Scientist: The target is EthD, the ethyl tert-butyl ether degradation protein from Actinomycetes, and the binder is a nanobody.

Target sequence: MYRLTVLYPPPADPDHFREYYVNTHLPLAAKLPGLRAMRYSLDVRAAGGGDSPYFAIFEGDFDSQDAMIAALSSDEGKAVNADVANYATGGAQVIHYAPVAGT

Starting nanobody: QVQLVESGGGMVQPGGSLRLSCAASGFTYDLYVDSWVRRAPGKGPEWVSTIIGDYSNTYYADSVKGRFTISRDNAKNTLYLQMNSLKPEDTALYYCAREVLLDIGGEPPEYWGQGTQVTVSS

Computed backbone of the complex, before any changes:
Amino acid sequence: MYRLTVLYPPPADPDHFREYYVNTHLPLAAKLPGLRAMRYSLDVRAAGGGDSPYFAIFEGDFDSQDAMIAALSSDEGKAVNADVANYATGGAQVIHYAPVAGT
Amino acid sequence: QVQLVESGGGMVQPGGSLRLSCAASGFTYDLYVDSWVRRAPGKGPEWVSTIIGDYSNTYYADSVKGRFTISRDNAKNTLYLQMNSLKPEDTALYYCAREVLLDIGGEPPEYWGQGTQVTVSS
């Protein structure tokens, strides 16, 4: 199992982000080939109670890193990547990893 | 400055071999897909081969399976195409292409080299 995580710093227009992300972007993301599960939050908080460096988070699970890259290089993946500019004015930070089960 | 530079083309007899190289420089992303694409005289682009990630997953057009091998040396930032058992129909301008995935706020950029000419004739 391999995980793609996207961290979104605060956008200029949070209400637009929330509406656009849920109604337009996530339906595009759901079409990614080989995506086994996805999760997100639009309510990301700093443990210290101050401003969070991130407004939103996305997690997508694939069978492998190769499956993730194949999904991102597909027509669906290209559509998802091209759509990010429509809501993520604060940018997006992408990380990817193979989770290891805790003991 | 992002750059892809092909080399290793030339003239070869049918049945011969060539190894093409594509040197990549200036890229800051580590999520990409590398491909070889060729254009024969009077034809549009024909996909030849793709290598995905660092995990040696490789894909080939049916017309080149068993004859061509794509590989990558990440330490040298160089993509290779080993071409064996060359046929006259392999005569084309060969391009390397890199697609950078998850570029923020736009279509993923595609980068192309200038191409290197491969001519297979007696």
């Amino acid at each position: 199992m391999y995980r793609l995580t996207v961290l979104y710093p605060p956008p200029a227009d949070p209400d637009h982000f929330r509406e656009y992300y849920v109604n337009t972007h996530l339906p595009l993301a759901a079409k990614l080939p080989g995506l086994r599960a996805m999760r997100y939050s639009l309510d990301v908080r700093a443990a210290g109670g101050g401003d969070s460096p991130y407004f939103a988070i996305f997690e997508g699970d694939f069978d492998s890193q190769d499956a993730m890259i194949a999904a991102l290089s597909s027509d669906e993946g290209k559509a998802v990547n091209a759509d990010v500019a429509n809501y993520a004015t604060g940018g997006a930070q992408v990380i990817h990893y193979a989770p290891v089960a805790g003991t | 400055q992002v750059q892809l530079v092909e080399s290793g083309g030339g003239m070869v007899q049918p049945g011969g071999s060539l190894r093409l190289s594509c040197a990549a420089s200036g890229f800051t992303y580590d999520l990409y897909v590398d491909s070889w694409v060729r254009r024969a005289p009077g034809k549009g682009p024909e996909w030849v081969s793709t290598i995905i990630g660092d995990y040696s997953n490789t894909y080939y057009a049916d017309s080149v399976k068993g004859r061509f091998t794509i590989s990558r040396d990440n330490a040298k930032n160089t993509l290779y195409l080993q071409m064996n058992s060359l046929k006259p129909e392999d005569t084309a301008l060969y391009y390397c292409a890199r697609e950078v995935l998850l570029d923020i706020g736009g279509e993923p950029p595609e980068y192309w080299g200038q191409g290197t000419q491969v001519t297979v004739s007696s």

How does it sit?

Colleague: The structures and binding effects are all computed estimates, untested by experiment. Numbering runs sequentially along each chain, not by an antibody scheme.

In the nanobody's CDR3, L101 lies against the target's helical I69, L72 and S73, L102 against its L72 and V94, and I104 against its A92. Binder E99 forms a salt bridge with target K78, which binder P108 also touches, and the backbones of binder D103 and G106 hydrogen-bond to target N81. In CDR2, I52 meets target I69 and N57 meets target D66. In CDR1, L31 rests on target I69 and H96.

Scientist: Call the best nanobody so far the template, with each trial made from it. Should I expect N57T to leave binding intact, or alter it?

Colleague: Leave it about intact, by prediction, so the template stays. Binder N57 only leans on target D66, whereas threonine also hydrogen-bonds to it, and binder I52 gains target A70. These additions bring no clear benefit here.

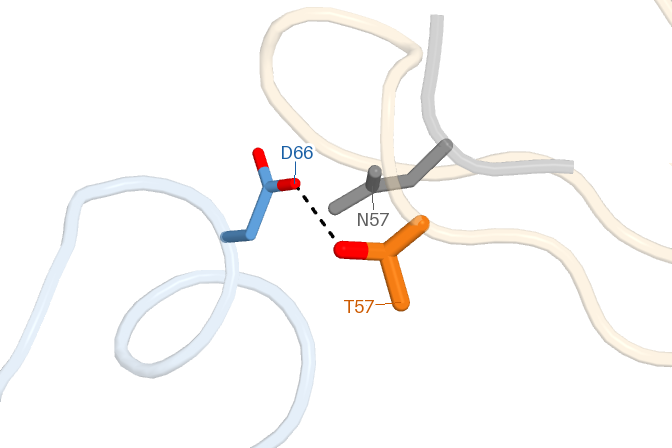
N57T beside target D66, with the old side chain gray, the new one orange and target residues blue. Dashes in these pictures mark polar contacts in a single prediction; the text follows the consensus of the predictions, so the two can differ.

Scientist: Does D103E with I104F retain, exceed or fall short of the template's binding?

Colleague: It is predicted to exceed it, and becomes the template. Binder F104 keeps target A92 and adds V84, plausibly because the ring covers more nonpolar surface. Position 103 loses its backbone hydrogen bond to target N81, but binder L102 gains one, and I52 reaches target A70. Neither change can take the credit alone.

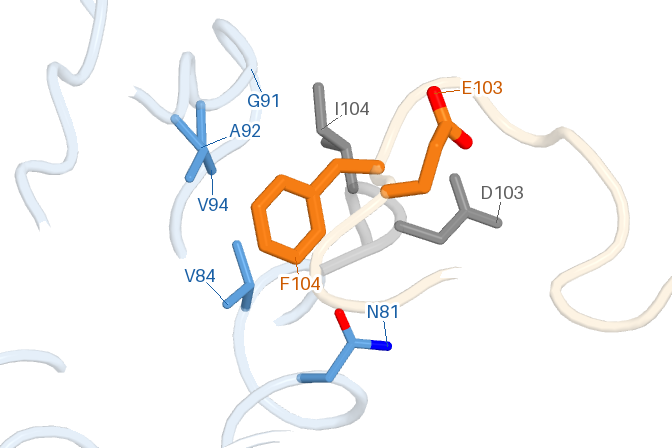
I104F and D103E with target N81, V84 and A92.

Scientist: True or false: Y29F with F104N binds less tightly than the template.

Colleague: True, it is predicted to bind less tightly. Small, polar asparagine gives up the ring's contacts with target V84 and A92, while binder position 29 loses only a faint touch on target V94. Binder L102 also loses target L4 and its bond to N81. Removing the ring seems the likelier cause, though it isn't isolated.

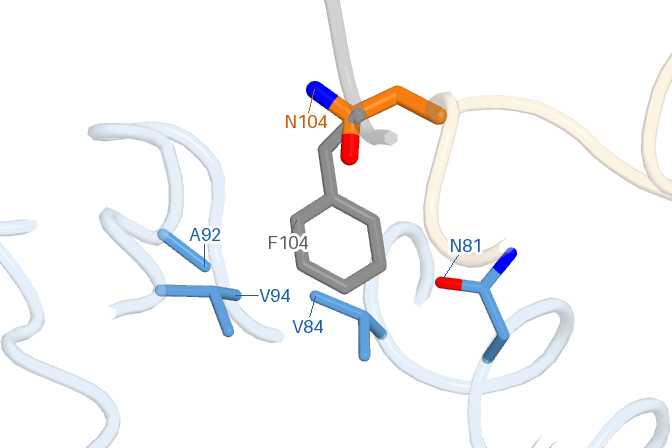
F104N with target N81, V84, A92 and V94.

Scientist: In which direction does L102Y push binding?

Colleague: Steeply downward, in the prediction. The leucine nestles among target L4, L72, N81 and V94, with its backbone bonded to N81. Tyrosine merely grazes N81 and V94. I infer that this largely nonpolar site cannot accommodate a long, rigid ring with a polar tip.

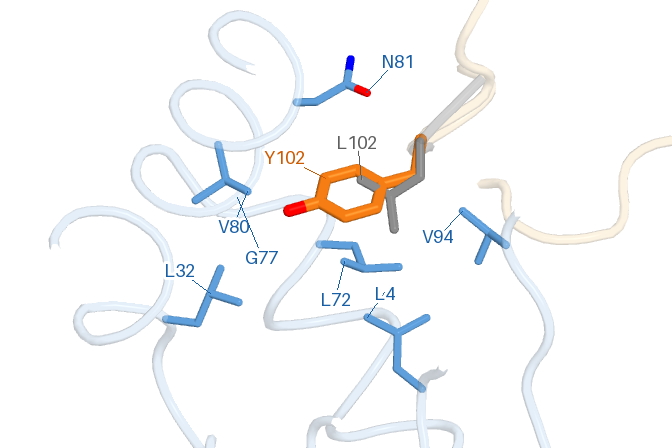
L102Y with target L4, L72, N81 and V94.

Scientist: How does I52Y with F104Y fare against the template?

Colleague: It is predicted to fare far worse. Binder Y52 keeps target I69 and A70 and adds D66. Binder Y104 keeps target V84 and A92, adds G91 and hydrogen-bonds to the backbone of A88. The contacts don't explain the decline, although burying polar hydroxyls might carry a cost.

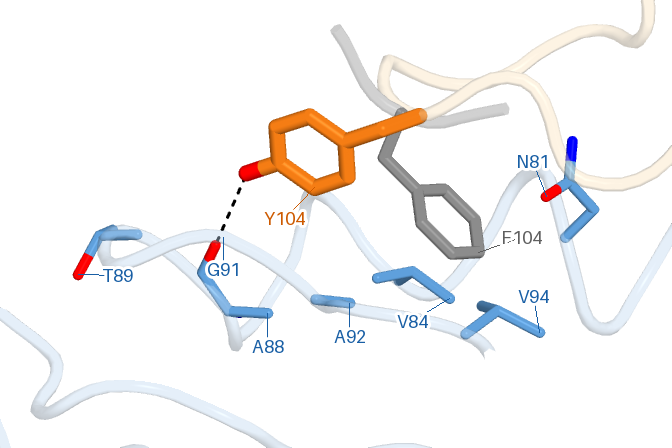
F104Y with target V84, A88, G91 and A92.

Scientist: Does S56G with L102R tend to improve or spoil binding?

Colleague: It is expected to spoil it severely. Binder S56 only brushes target D66, whereas L102 sits against target L4, L72 and V94. The variant cannot be placed reliably, so there are no new contacts to read. A charged arginine in that nonpolar site is a reasonable suspect, but this trial doesn't separate the changes.

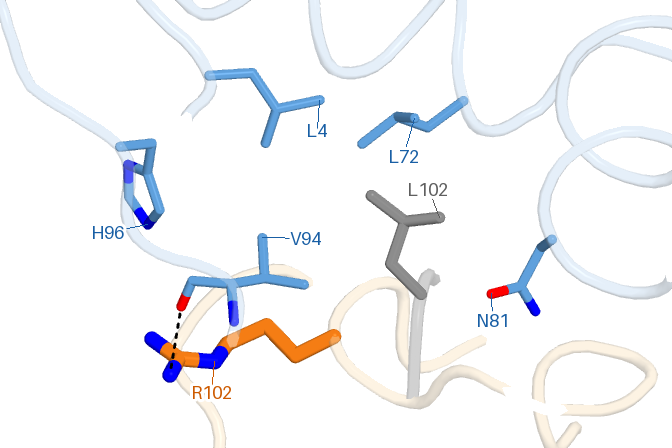
L102R with target L4, L72, N81 and V94.

Scientist: Should I expect Y32F with E99Y to leave binding intact, or alter it?

Colleague: Alter it for the worse, the predictions say. Either ring at binder position 32 hardly reaches target I69. At 99, tyrosine still lies against target K78, but the glutamate's salt bridge is gone. That suggests the lysine needs an opposite charge, though Y32F may contribute.

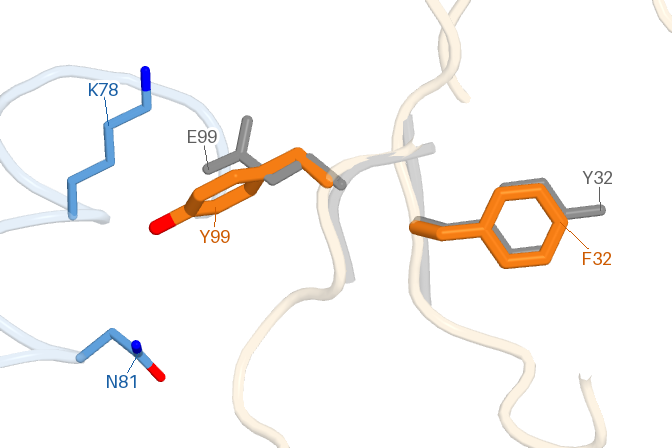
E99Y and Y32F with target K78 and N81.

Scientist: On the template carrying E103 and F104, does N57T retain, exceed or fall short of its binding?

Colleague: It exceeds it in the prediction, and is carried forward. Here binder N57 scarcely meets target D66, while threonine hydrogen-bonds to it through both backbone and side chain. The same change is about neutral in the starting design, so its value seems to depend on how the rest of the nanobody sits.

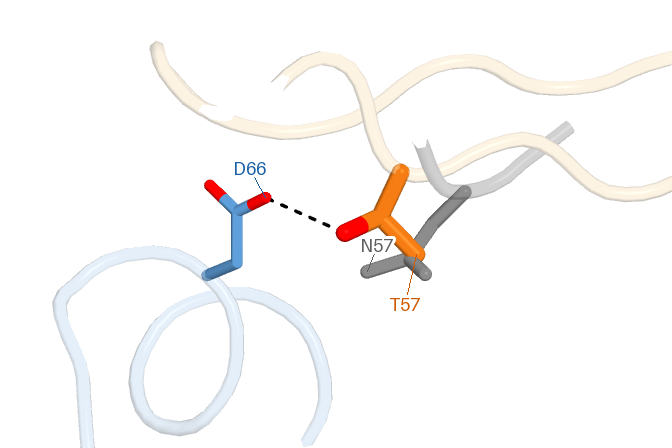
N57T with target D66.

Scientist: True or false: G53I with E99Q binds less tightly than the template.

Colleague: True, modelled binding is far weaker. Binder G53 lies just within reach of target D66 and I69, and isoleucine finds no lasting contact. Neutral Q99 trades the salt bridge with target K78 for a glancing touch. Lost charge and added bulk in CDR2 could both matter.

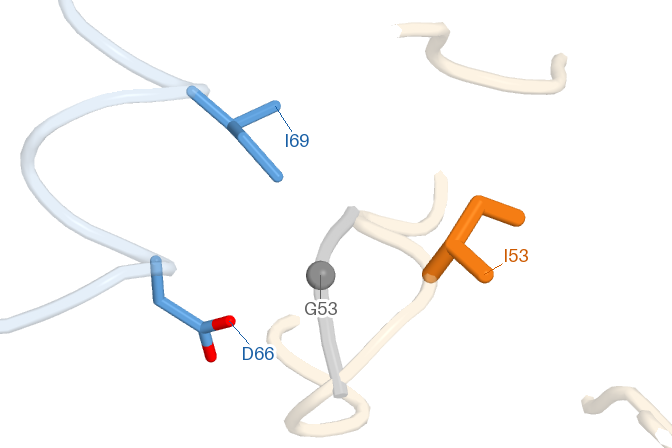
G53I with target D66 and I69.

Scientist: In which direction does S56G alone push binding?

Colleague: Upward, by prediction, and it joins the template. Where serine only skims target D66, glycine makes a backbone hydrogen bond to it. Binder D54 gains a backbone bond and packing with target Q65, and binder L31 gains target I69. Glycine's flexibility may let the loop turn its backbone toward the target. This also points to L102R as the trouble in the earlier pair.

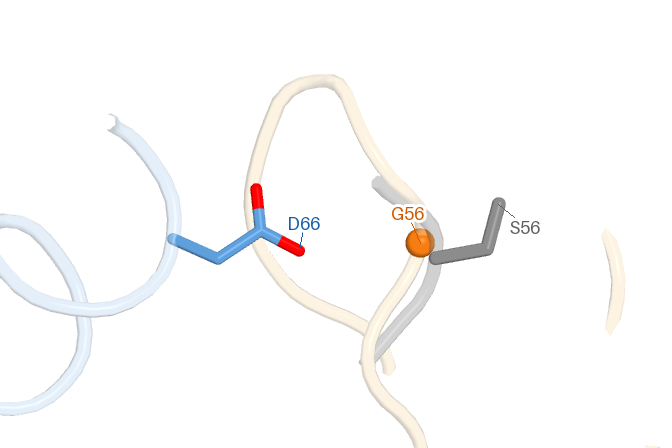
S56G with target D66.

Scientist: How does G53L fare against the template?

Colleague: Far worse, as modelled. Leucine presses on target Q65 and D66, which glycine hardly touches, but neighbouring binder D54 loses its backbone bonds to both, along with its packing on Q65. A bulky side chain here seems to push the loop out of position.

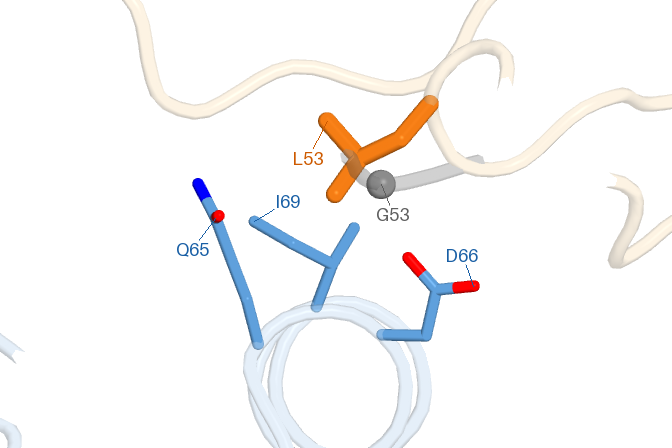
G53L with target Q65, D66 and I69.

Scientist: Would D54S with L101V tend to improve or spoil binding?

Colleague: Spoil it badly, according to the prediction. In the template, binder D54 bonds to target Q65 and D66, and binder L101 spans target I69, L72 and S73. No dependable arrangement emerges for the variant. The shorter valine may not reach across the helix, or serine may unsettle CDR2, but neither is shown.

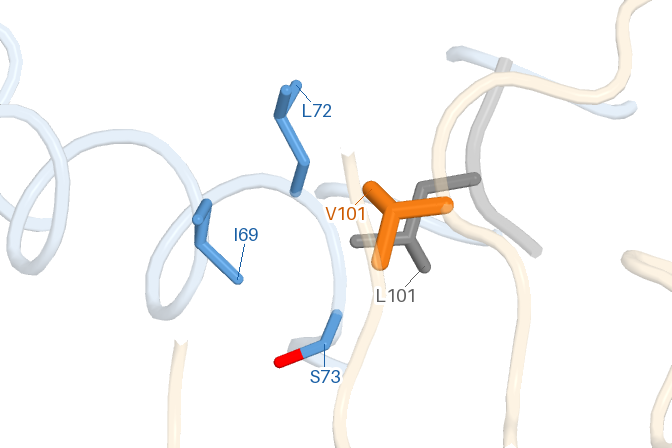
L101V with target I69, L72 and S73.

Scientist: Should I expect G106P to leave binding intact, or alter it?

Colleague: Predicted binding stays roughly intact, and the template keeps its glycine. Neither residue holds a stable contact with the target, so this part of CDR3 apparently tolerates a rigid proline without profiting from it.

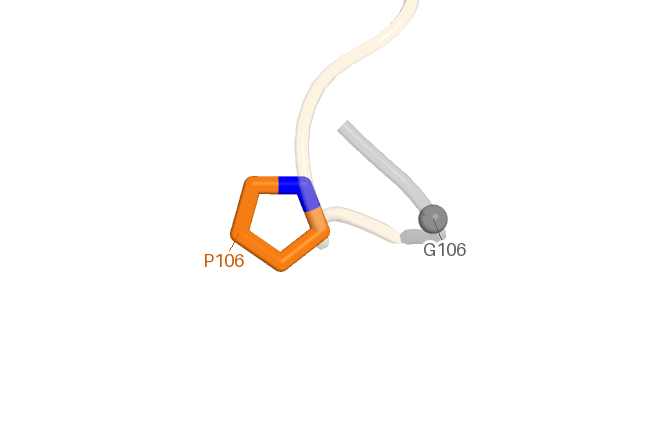
G106P, with no target residue near enough to draw.

Scientist: Does I52L retain, exceed or fall short of the template's binding?

Colleague: It is predicted to fall short. Leucine keeps the isoleucine's contacts with target I69 and A70 and adds D66, yet binder D54, Y55 and G56 all lose their backbone bonds to D66. Simply moving the side chain's branch point seems enough to disturb that network.

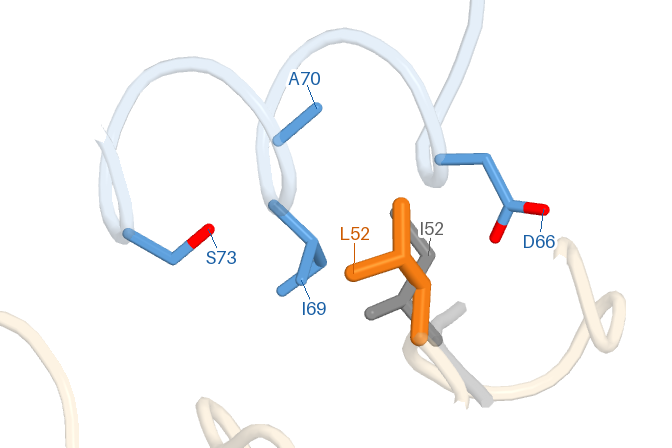
I52L with target D66, I69 and A70.

Scientist: True or false: D30L with L102F binds less tightly than the template.

Colleague: True, and by a large predicted margin. Leucine cannot make binder D30's hydrogen bond to target H96. Binder F102 keeps target L4, L72 and V94 and adds H96, but loses N81 and the backbone bond to it. Binder D54 and Y55 also lose their bonds to target D66. The blame can't be divided, though a poorly fitting ring would agree with L102Y.

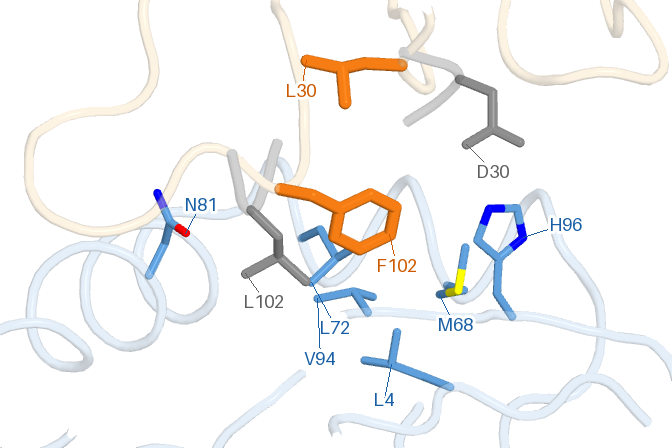
L102F and D30L with target L4, L72, N81, V94 and H96.

Scientist: In which direction does D54Y push binding?

Colleague: Sharply downward, as computed. Tyrosine keeps the backbone bond to target D66 but loses the aspartate's bond and packing with target Q65. The large ring probably suits this closely fitted loop less well than a compact side chain.

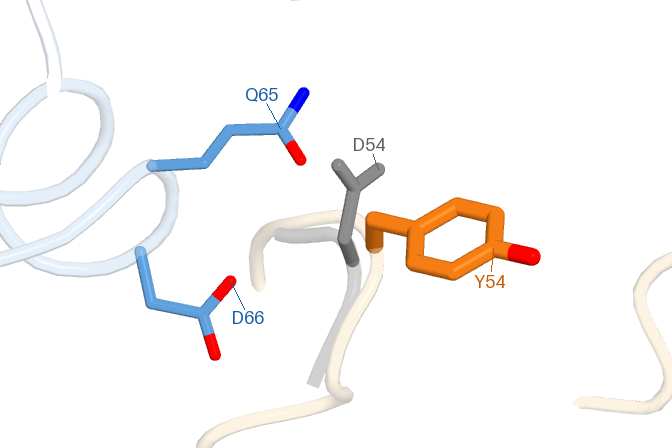
D54Y with target Q65 and D66.

Scientist: How does G53I alone fare against the template?

Colleague: It is predicted to fare far worse, even with binder E99 in place. Isoleucine makes firmer contact than glycine with target D66 and I69, but binder D54 loses its backbone bonds to target Q65 and D66. As with leucine, added bulk seems to cost the neighbour its hold.

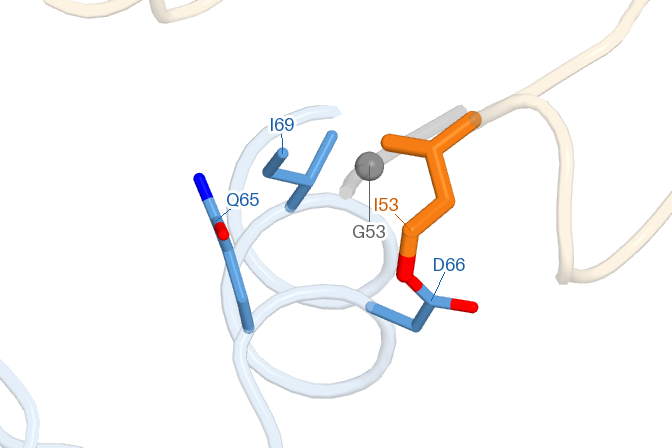
G53I with target Q65, D66 and I69.

Scientist: Which design ranks best overall?

Colleague: The one carrying S56G, N57T, D103E and I104F. Its predicted binding is far better than the starting design's, and its interface is modelled with confidence.

Its sequence: QVQLVESGGGMVQPGGSLRLSCAASGFTYDLYVDSWVRRAPGKGPEWVSTIIGDYGTTYYADSVKGRFTISRDNAKNTLYLQMNSLKPEDTALYYCAREVLLEFGGEPPEYWGQGTQVTVSS

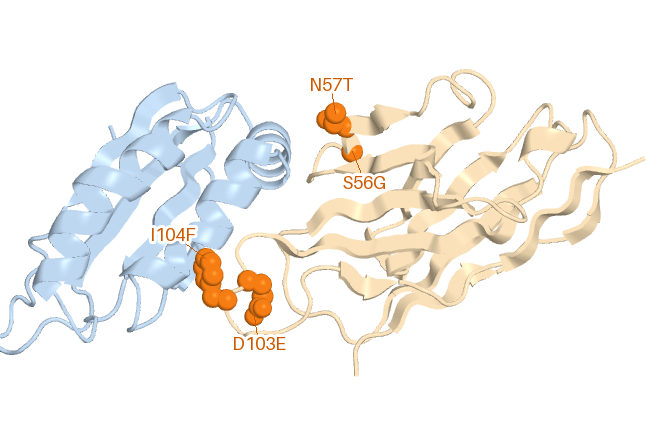
The whole final complex, with the target pale blue, the binder pale orange and side chains that differ from the start as orange spheres.

Scientist: What does this target want from a binder?

Colleague: The predictions favor nonpolar packing from CDR3 beside hydrogen bonding from CDR2. In CDR3, that means leucine at 102 against target L4, L72 and V94, with its backbone bonded to N81, and phenylalanine at 104 over target V84 and A92. They also favor keeping binder L101 on the helix, E99 paired with target K78 and D30 bonded to target H96, though the evidence for these, as for F104, comes from paired changes.

In CDR2, they favor a backbone from 54 to 57 that bonds to target D66, supported by isoleucine at 52, glycines at 53 and 56, aspartate at 54 against target Q65, and threonine's hydroxyl at 57. They argue against aromatic rings or arginine at 102, bulk at 53 or 54, leucine at 52 and loss of the charge at 99. Extra side-chain contact is a poor trade here when it costs those backbone hydrogen bonds.